The target is bacterial ribosome-binding factor A.

Target sequence: MASRRSERVSGLLLETVAAILLREVKDPRVRGVILTAASISPDLGDARIFFRTLGSAERQPNRAEVEAGLKSAGPYIRRQIAGRLQLRRIPQLRFVYDTSIDQANHMESLLQQARTKAAAPTPSASQENKPPCPK

Starting binder sequence: HSGRFARRFRRMRRIFRRNPNNLRDFRRELRDLMREFIRELREEGLEEEAEEAEALLEELRNGDRYSVEDIFLMFFQYFLAFLAEERQ

A model of the two together, with the target as the first chain:
């Protein structure tokens, strides 16, 4: 059974790995990688980090090269996670290509993950709330 | 800060679900969300971060290298990184 702790940790992992890939990993093979989701085992031993590459299906980069770059970056990323997150256990990372093809469902998945990150102080107001900063 | 942007991401989801084939509404809402995010970054004195987000906004306005969905994904990645940095 997936726990609330498991969901919270997955959100923290997604955010932290995204920051590391964006700011710190210089391997050109992972340039343009976009993270879409993370899941973690209940014992925190293993985590799947789901990713896509930018571009359409007809102009996909060499996925084997991307996966090799992500695998090469894995130990660095795991070390940074250990230093930045106060986790009971630091998971082994497995990068998994996100094969979702429905743009609407893909967008929904990304938005659900962002909402999960905000769940601890979840606002009762929903999407019909007007933004405080009118344009 | 992070709560405000989480609410705005939920707003984007609502717009997309209501009109999944209306990219004009999605593009407009994405532009507005990115502008608000950039404004917040500048108010906090995070100018380098604001310039990076501005480059994505320019791609949305004037670029033709990426689809609107790709730009949303790029912005979402940047937003995730911002959330992680905010925690430190």
């Amino acid at each position: 059974m997936a726990s609330r702790r498991s969901e919270r940790v997955s959100g923290l992992l997604l955010e932290t790995v995204a920051a590391i890939l964006l700011r710190e990993v210089k391997d050109p093979r992972v340039r343009g990688v976009i993270l879409t989701a993370a899941s973690i085992s209940p014992d925190l031993g293993d985590a799947r980090i789901f990713f896509r590459t930018l571009g359409s299906a007809e102009r996909q980069p060499n996925r084997a090269e991307v996966e090799a770059g992500l695998k090469s970056a894995g130990p660095y990323i795991r070390r940074q996670i250990a230093g930045r997150l106060q986790l009971r256990r630091i998971p082994q990372l497995r990068f998994v290509y996100d094969t979702s093809i429905d743009q609407a469902n893909h967008m929904e998945s990304l938005l659900q993950q962002a909402r999960t990150k905000a769940a601890a102080p979840t606002p009762s107001a929903s999407q019909e709330n007007k933004p405080p900063c009118p344009k | 800060h992070s709560g405000r942007f989480a609410r705005r991401f939920r707003r984007m989801r609502r717009i997309f679900r209501r009109n999944p084939n209306n990219l004009r509404d999605f593009r407009r809402e994405l532009r507005d969300l990115m502008r608000e995010f950039i404004r917040e970054l500048r108010e906090e004195g995070l100018e380098e971060e604001a310039e990076e987000a501005e480059a994505l906004l320019e791609e949305l306005r004037n670029g033709d290298r990426y689809s609107v969905e790709d730009i949303f994904l790029m912005f979402f990645q940047y937003f995730l990184a911002f959330l992680a940095e905010e925690r430190q």

All structures and binding outcomes here come from computed models of the complex, not from measurements.

## Mutant 1

Should M74S be considered a downgrade from the parent, the best design so far?

Result: Yes, a predicted downgrade. M74, on the binder's fourth helix, rests against target L54. The mutant cannot be placed reliably, but serine is probably too short and polar to cover that leucine.

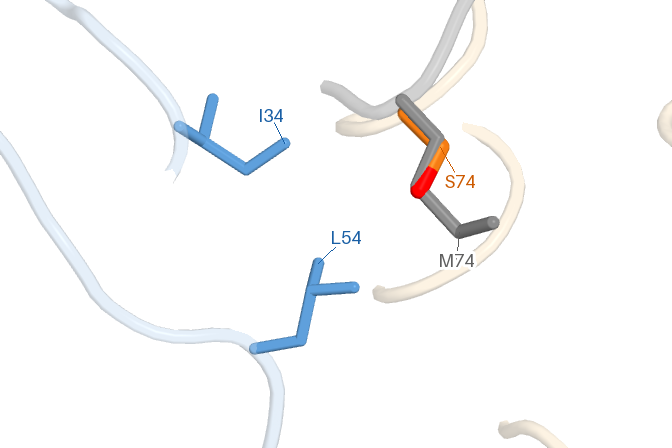
M74S is laid onto the parent's pose near target I34 and L54, with the old side chain gray, the new one orange and target residues blue. Each close-up shows one of several predicted models, with close polar atoms joined by dashes; the text follows the consensus of the predictions, so the two can differ.

## Mutant 2

How would D32L, L73E and R87F change engagement with the target?

Result: They weaken predicted engagement. In the parent, binder L73 lies against target H106 and L110, R87 grazes target L12 and E15, and D32 has no steady partner. A charge beside target L110 may be costly, but the mutant's placement is too uncertain to tell.

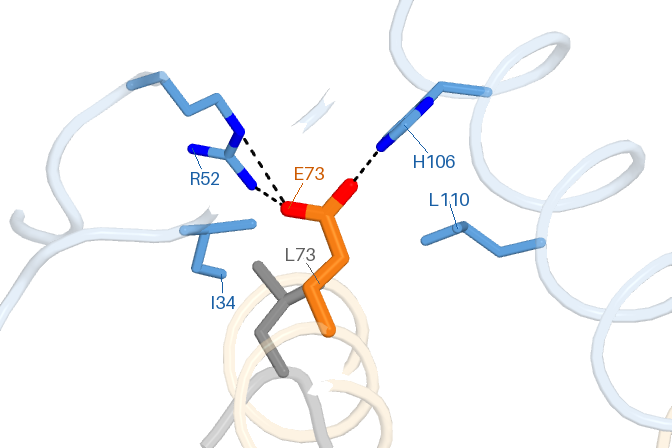
L73E is shown with target I34, R52, H106 and L110.

## Mutant 3

If E52Q, E69M and A81F were made, would binding suffer?

Result: Yes, it is expected to suffer. Glutamine cannot keep binder E52's salt bridge to target R23. The other mutations replace side chains touching target M107 and A19, respectively. No dependable pose emerges, so the cause stays open.

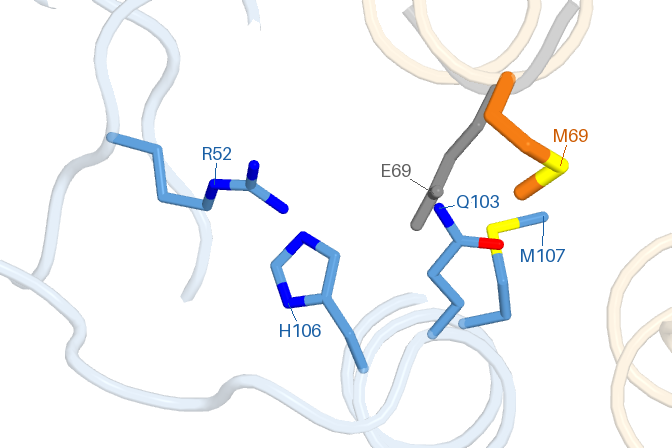
E69M is laid onto the parent's pose near target R52, Q103, H106 and M107.

## Mutant 4

Do R17I, R35H and R87I make a better, worse or equivalent binder?

Result: A worse one, by prediction. Isoleucine cannot reproduce the salt bridge from R17, on the binder's first helix, to target E108. Binder R35 has no lasting contact and R87 only light ones. The lost charge pair may matter, though the mutant's pose is uncertain.

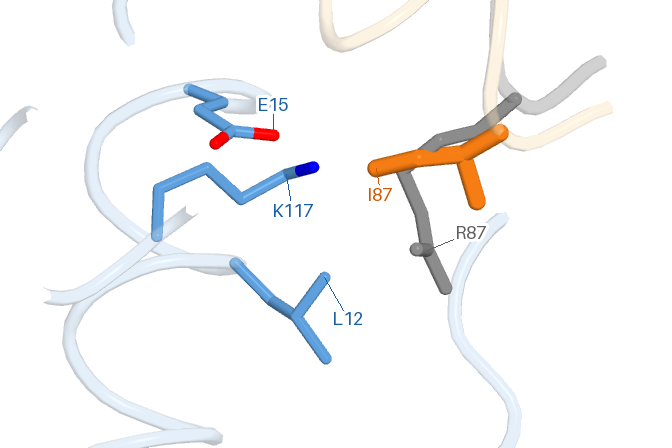
R87I is laid onto the parent's pose near target L12, E15 and K117.

## Mutant 5

What does Q77M do to the strength of the complex?

Result: It greatly strengthens the modelled complex. Q77, on the binder's fourth helix, touches target I34 and L35 and hydrogen-bonds to the latter's backbone. Methionine gives up that bond, keeps both neighbours and also reaches target A18. A flexible, nonpolar chain seems to suit this hydrophobic patch between helix and strand. The binder settles into a new position, and this mutant becomes the parent.

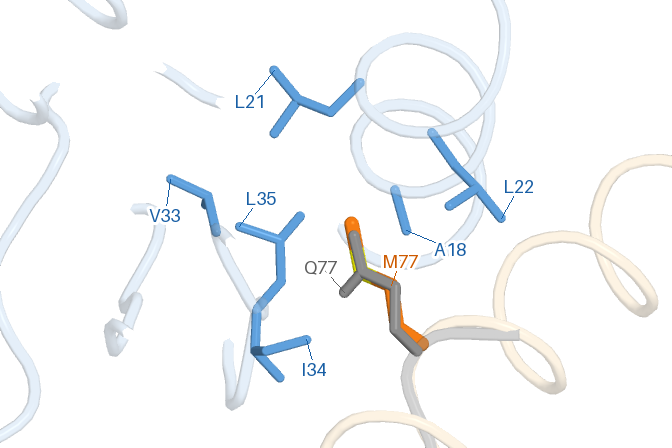
Q77M is shown among target A18, L21, L22, V33, I34 and L35.

## Mutant 6

Do E69V, Y78M and R87V strengthen binding?

Result: No, predicted binding gets much weaker. In the new parent, binder E69 pairs with target R52, while R87 touches target L12, forms a salt bridge with E15 and hydrogen-bonds to T16. Neither valine holds a contact, and M78 only brushes target L22, where tyrosine sat firmly. The lost polar contacts are plausible causes, though the binder also moves.

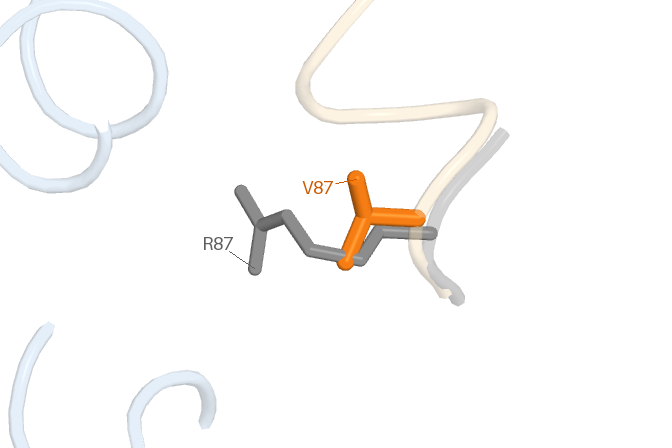
R87V is shown with the old binder laid onto the new pose and no target residue close enough to draw.

## Mutant 7

Is the mutant carrying N22H, A81G and E85R a step down from the parent?

Result: Yes, a large step down in the prediction. E85R turns a salt bridge with target R23 into a meeting of positive charges. Glycine loosens binder position 81's contact with target A19 and may destabilize the helix. Binder position 22 stays out of contact. Repulsion is a likely contributor, but it is not tested alone.

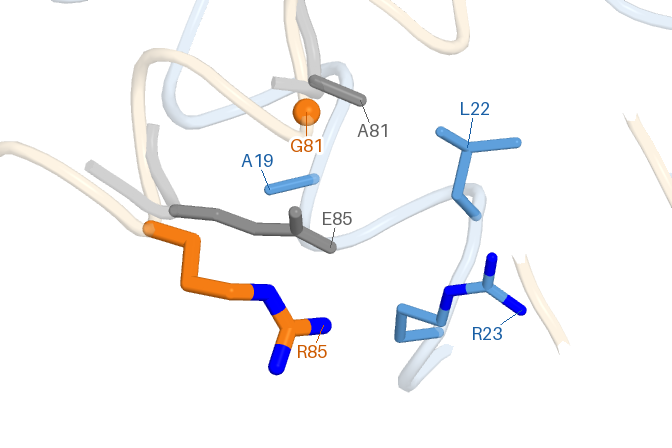
A81G and E85R are shown with target A19, L22 and R23.

## Mutant 8

How would D70V, L73V and A81V alter the binder's hold on the target?

Result: They weaken the computed hold sharply. Binder D70 pairs with target R52, touches L54 and hydrogen-bonds to the G55 backbone. Binder L73 meets target I34, R52 and I101, and A81 meets target A19. The mutant has no trustworthy pose, but valine cannot supply aspartate's polar bonds and is generally a poor helix former.

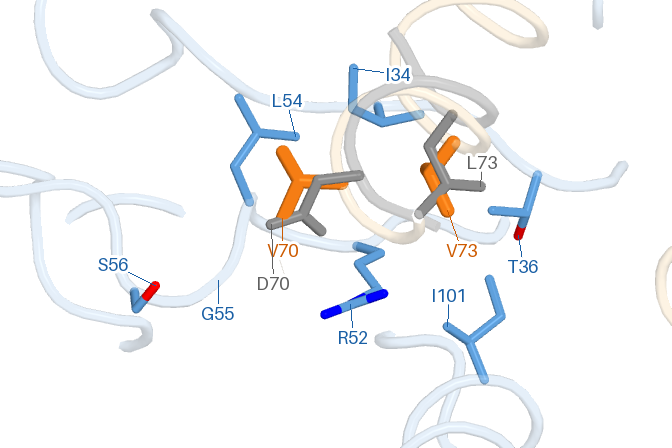
L73V and D70V are laid onto the parent's pose near target I34, R52, L54, G55 and I101.

## Mutant 9

Would binding suffer with L80W?

Result: Yes, predicted binding suffers badly. Binder L80 nestles against L14, E15 and A18 on a target helix. Tryptophan is probably too large for that space, although the mutant cannot be positioned well enough to confirm a clash.

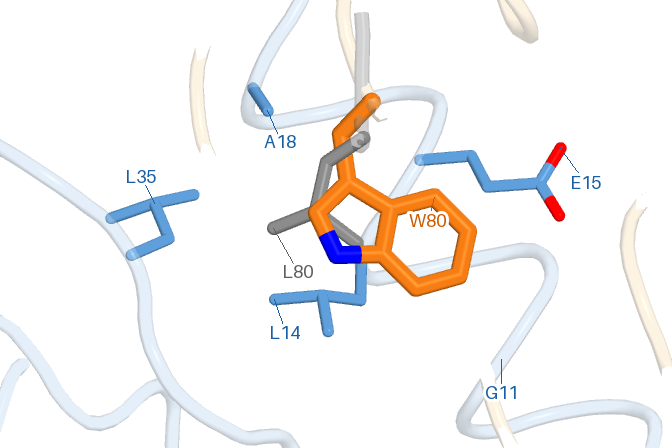
L80W is shown with target G11, L14, E15, A18 and L35.

## Mutant 10

Evaluate P20A, L73D and A81V: better, worse or equivalent?

Result: Worse, as modelled. A20, in a binder loop, loses proline's faint contact with target E108. Binder D73 keeps target I34 and pairs with R52 but loses I101. Binder V81 touches target A18 and L22 as well as A19. The added contacts bring no net benefit, perhaps because valine pushes the binder out of position or aspartate sits poorly beside isoleucine.

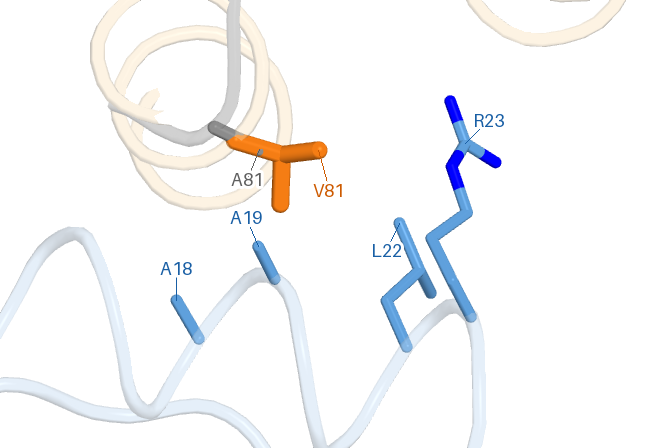
A81V is shown with target A18, A19, L22 and R23, the old binder laid onto the new pose.

## Mutant 11

What do E49H, Y78L and E86M do to the complex's strength?

Result: They are predicted to strengthen it. Binder H49 newly grazes target R23, L78 only skims target L22 and R23, and position 86 remains without a partner. As the binder readjusts, its M77 reaches target L21. A smaller residue at 78 may ease seating, but these contacts do not clearly explain the gain. All three mutations pass into the new parent.

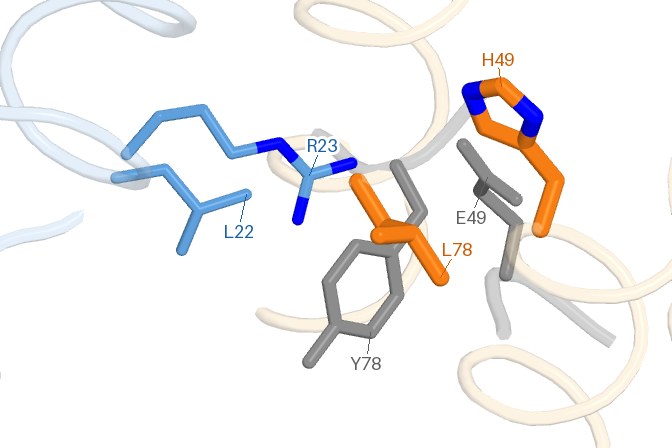
Y78L and E49H are shown with target L22 and R23, the old binder laid onto the new pose.

## Mutant 12

Is binding stronger with F9Y, Y66R and A81T?

Result: No, it is predicted to be far weaker. Y66R removes a binder loop's contact with target L54, and binder position 9 remains unengaged. T81 touches target L22 in addition to A19, and the binder moves, taking its M77 off target L21. Crowding at 81 or the lost tyrosine contact could be responsible.

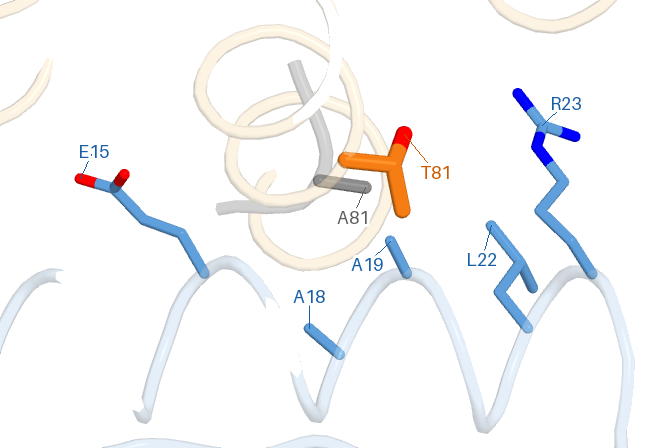
A81T is shown with target E15, A18, A19, L22 and R23.

## Mutant 13

Do R13M, F16L and F76H amount to a downgrade?

Result: No, a predicted upgrade. On the binder's first helix, position 13 trades target E108 for T36, and L16 reaches target I101, where phenylalanine had no steady partner. Binder H76, like F76, only grazes target L35. In the adjusted pose, binder R17 gains a salt bridge to target D98 and a hydrogen bond to S100. This anchoring may outweigh M77's lost contact with target L21. The mutant becomes the parent.

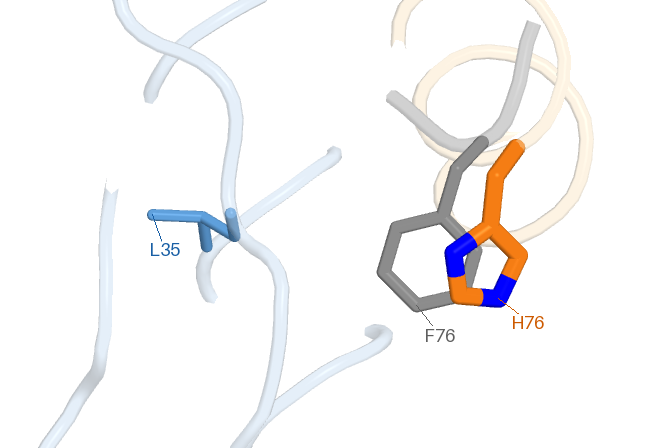
F76H is shown with target L35, the old binder laid onto the new pose.

## Mutant 14

How would the reversal L16F change engagement?

Result: It weakens modelled engagement. Both side chains touch target I101, but with phenylalanine the binder moves and its R17 no longer lies snugly against target S100. The ring may be too bulky to let the first helix settle, which suggests that leucine contributes to the previous gain.

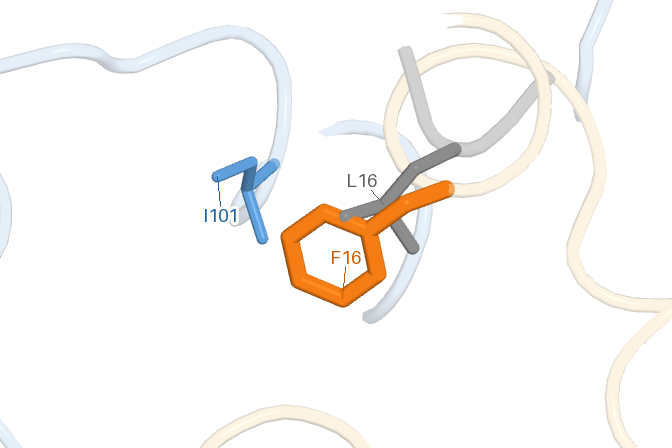
L16F is shown with target I101.

## Mutant 15

If R27H, G63Q and H76W were made, would binding be harmed?

Result: Yes, according to the prediction. Binder positions 27 and 63 are out of contact before and after. W76 turns a light touch on target L35 into a hydrogen bond to its backbone, and binder R17 gains target I101 as the pose changes. These contacts do not explain the decline.

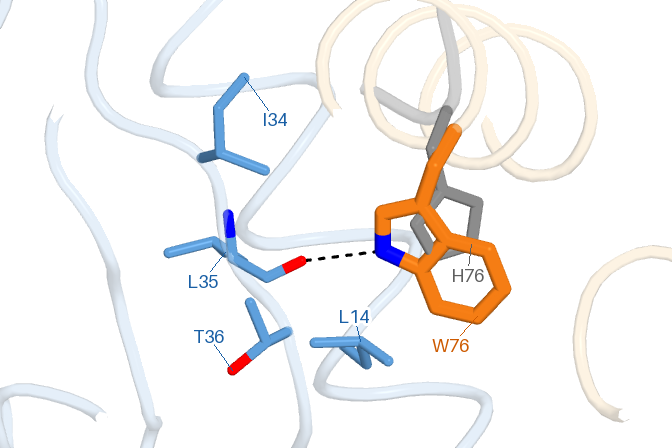
H76W is shown with target L14, I34, L35 and T36.

## Mutant 16

Does A81Y give a better, worse or equivalent binder?

Result: A much worse predicted binder. Alanine meets only target A19, whereas tyrosine also presses on L22 and R23. The binder is displaced, and its R87 loses the hydrogen bond to target T16. The helices probably approach too closely here to admit a ring.

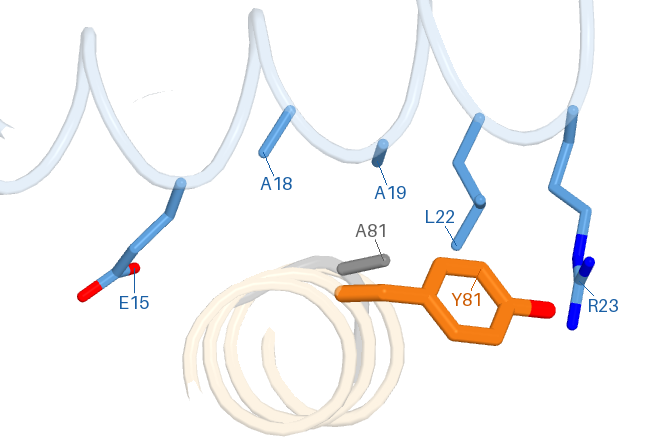
A81Y is shown with target E15, A18, A19, L22 and R23.

## Mutant 17

What do R27D, E69Q and M74L do to the strength of the complex?

Result: Nothing notable in the prediction, so the parent stays. Binder L74 keeps target L54 and adds I34. Binder E69, by now only brushing target N105, gives way to an unengaged glutamine, and position 27 still touches nothing. Binder R87 again loses its bond to target T16, so that loss alone is unlikely to explain the A81Y outcome.

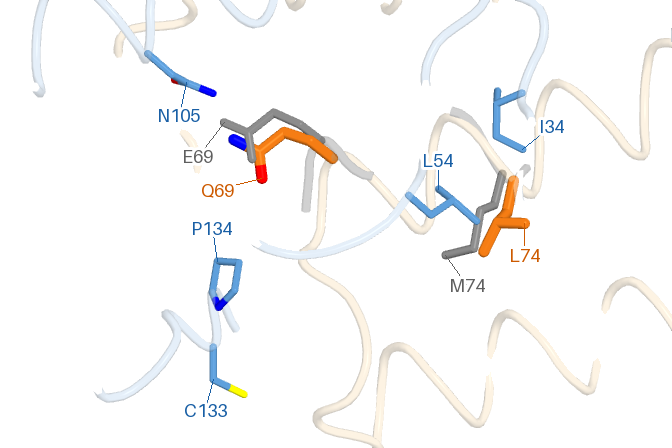
M74L and E69Q are shown with target I34, L54 and N105.

## Mutant 18

Do R17K, V68L and M77N strengthen binding?

Result: No, computed binding gets weaker. Lysine keeps arginine's charge but not its bonds to target D98 and S100. Binder N77 regains the backbone bond to target L35 while losing A18, a pattern resembling the original glutamine's. Binder position 68 makes no contact, and M13 slips off target T36. Either R17K or M77N could account for the decline.

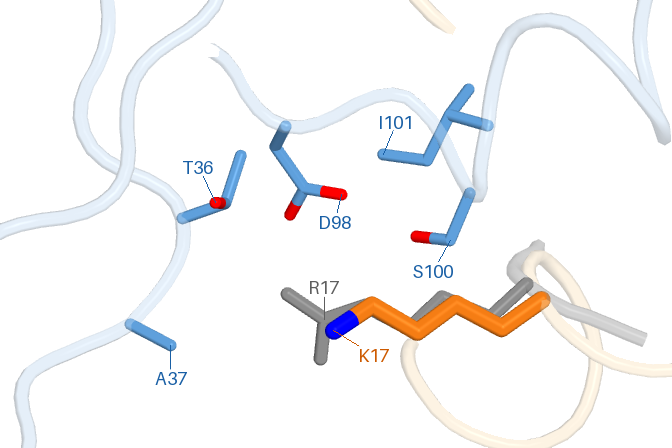
R17K is shown with target T36, A37, D98, S100 and I101.

## Mutant 19

Should R27E, R65Y and R87H be counted as a downgrade?

Result: Yes, a large predicted downgrade. Binder H87 manages a hydrogen bond to target E15 but loses arginine's salt bridge there and its contacts with target L12 and T16. Binder positions 27 and 65 stay unengaged, so the shorter, mostly neutral histidine is the likeliest cause, though it is not isolated.

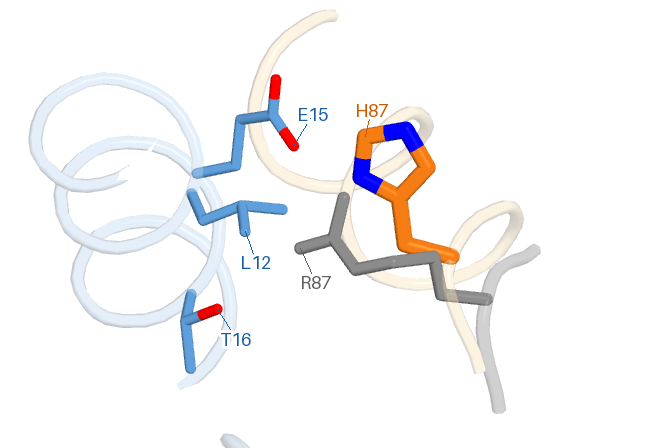
R87H is shown with target L12, E15 and T16.

## What the predictions favor

The best design is mutant 13, which carries R13M, F16L, E49H, F76H, Q77M, Y78L and E86M. It has a confidently modelled interface and is predicted to bind far better than the starting design.

Final binder sequence: HSGRFARRFRRMMRILRRNPNNLRDFRRELRDLMREFIRELREEGLEEHAEEAEALLEELRNGDRYSVEDIFLMFHMLFLAFLAEMRQ

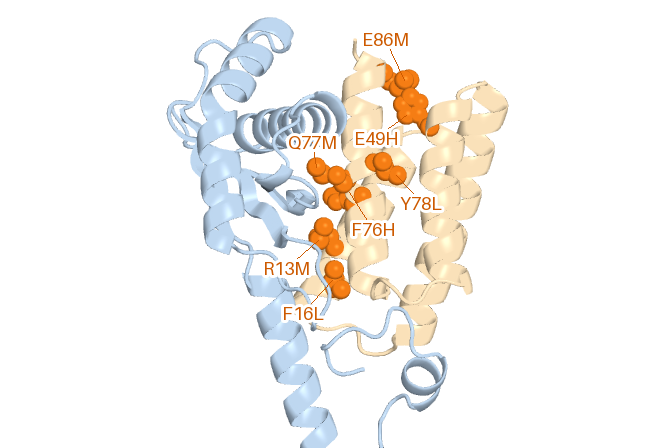
The final complex is shown with the target pale blue, the binder pale orange and side chains that differ from the start as orange spheres.

The predictions favor a closely fitted nonpolar core on the binder's fourth helix. Methionine at 77, against target A18, I34 and L35, has the clearest support. Beside it, binder position 80 favors leucine over tryptophan, and 81 favors alanine facing target A19. Binder L73 covers target I34, while position 74 appears to accept methionine or leucine against target L54.

Charged contacts surround this core: binder D70 with target R52, binder E52 and E85 with target R23, binder R87 with target E15, and binder R17 with target D98. Their support comes from mutants with several changes, so their individual worth is less certain. On the binder's first helix, M13 meets target T36, and leucine at 16 suits target I101 better than phenylalanine.

The models argue against bulky rings at binder positions 16, 80 and 81, serine at 74, polar amides at 77, a positive charge facing target R23, and replacing the arginines at 17 and 87. Extra contacts alone do not ensure better predicted binding, particularly when they come with a side chain too large for its place.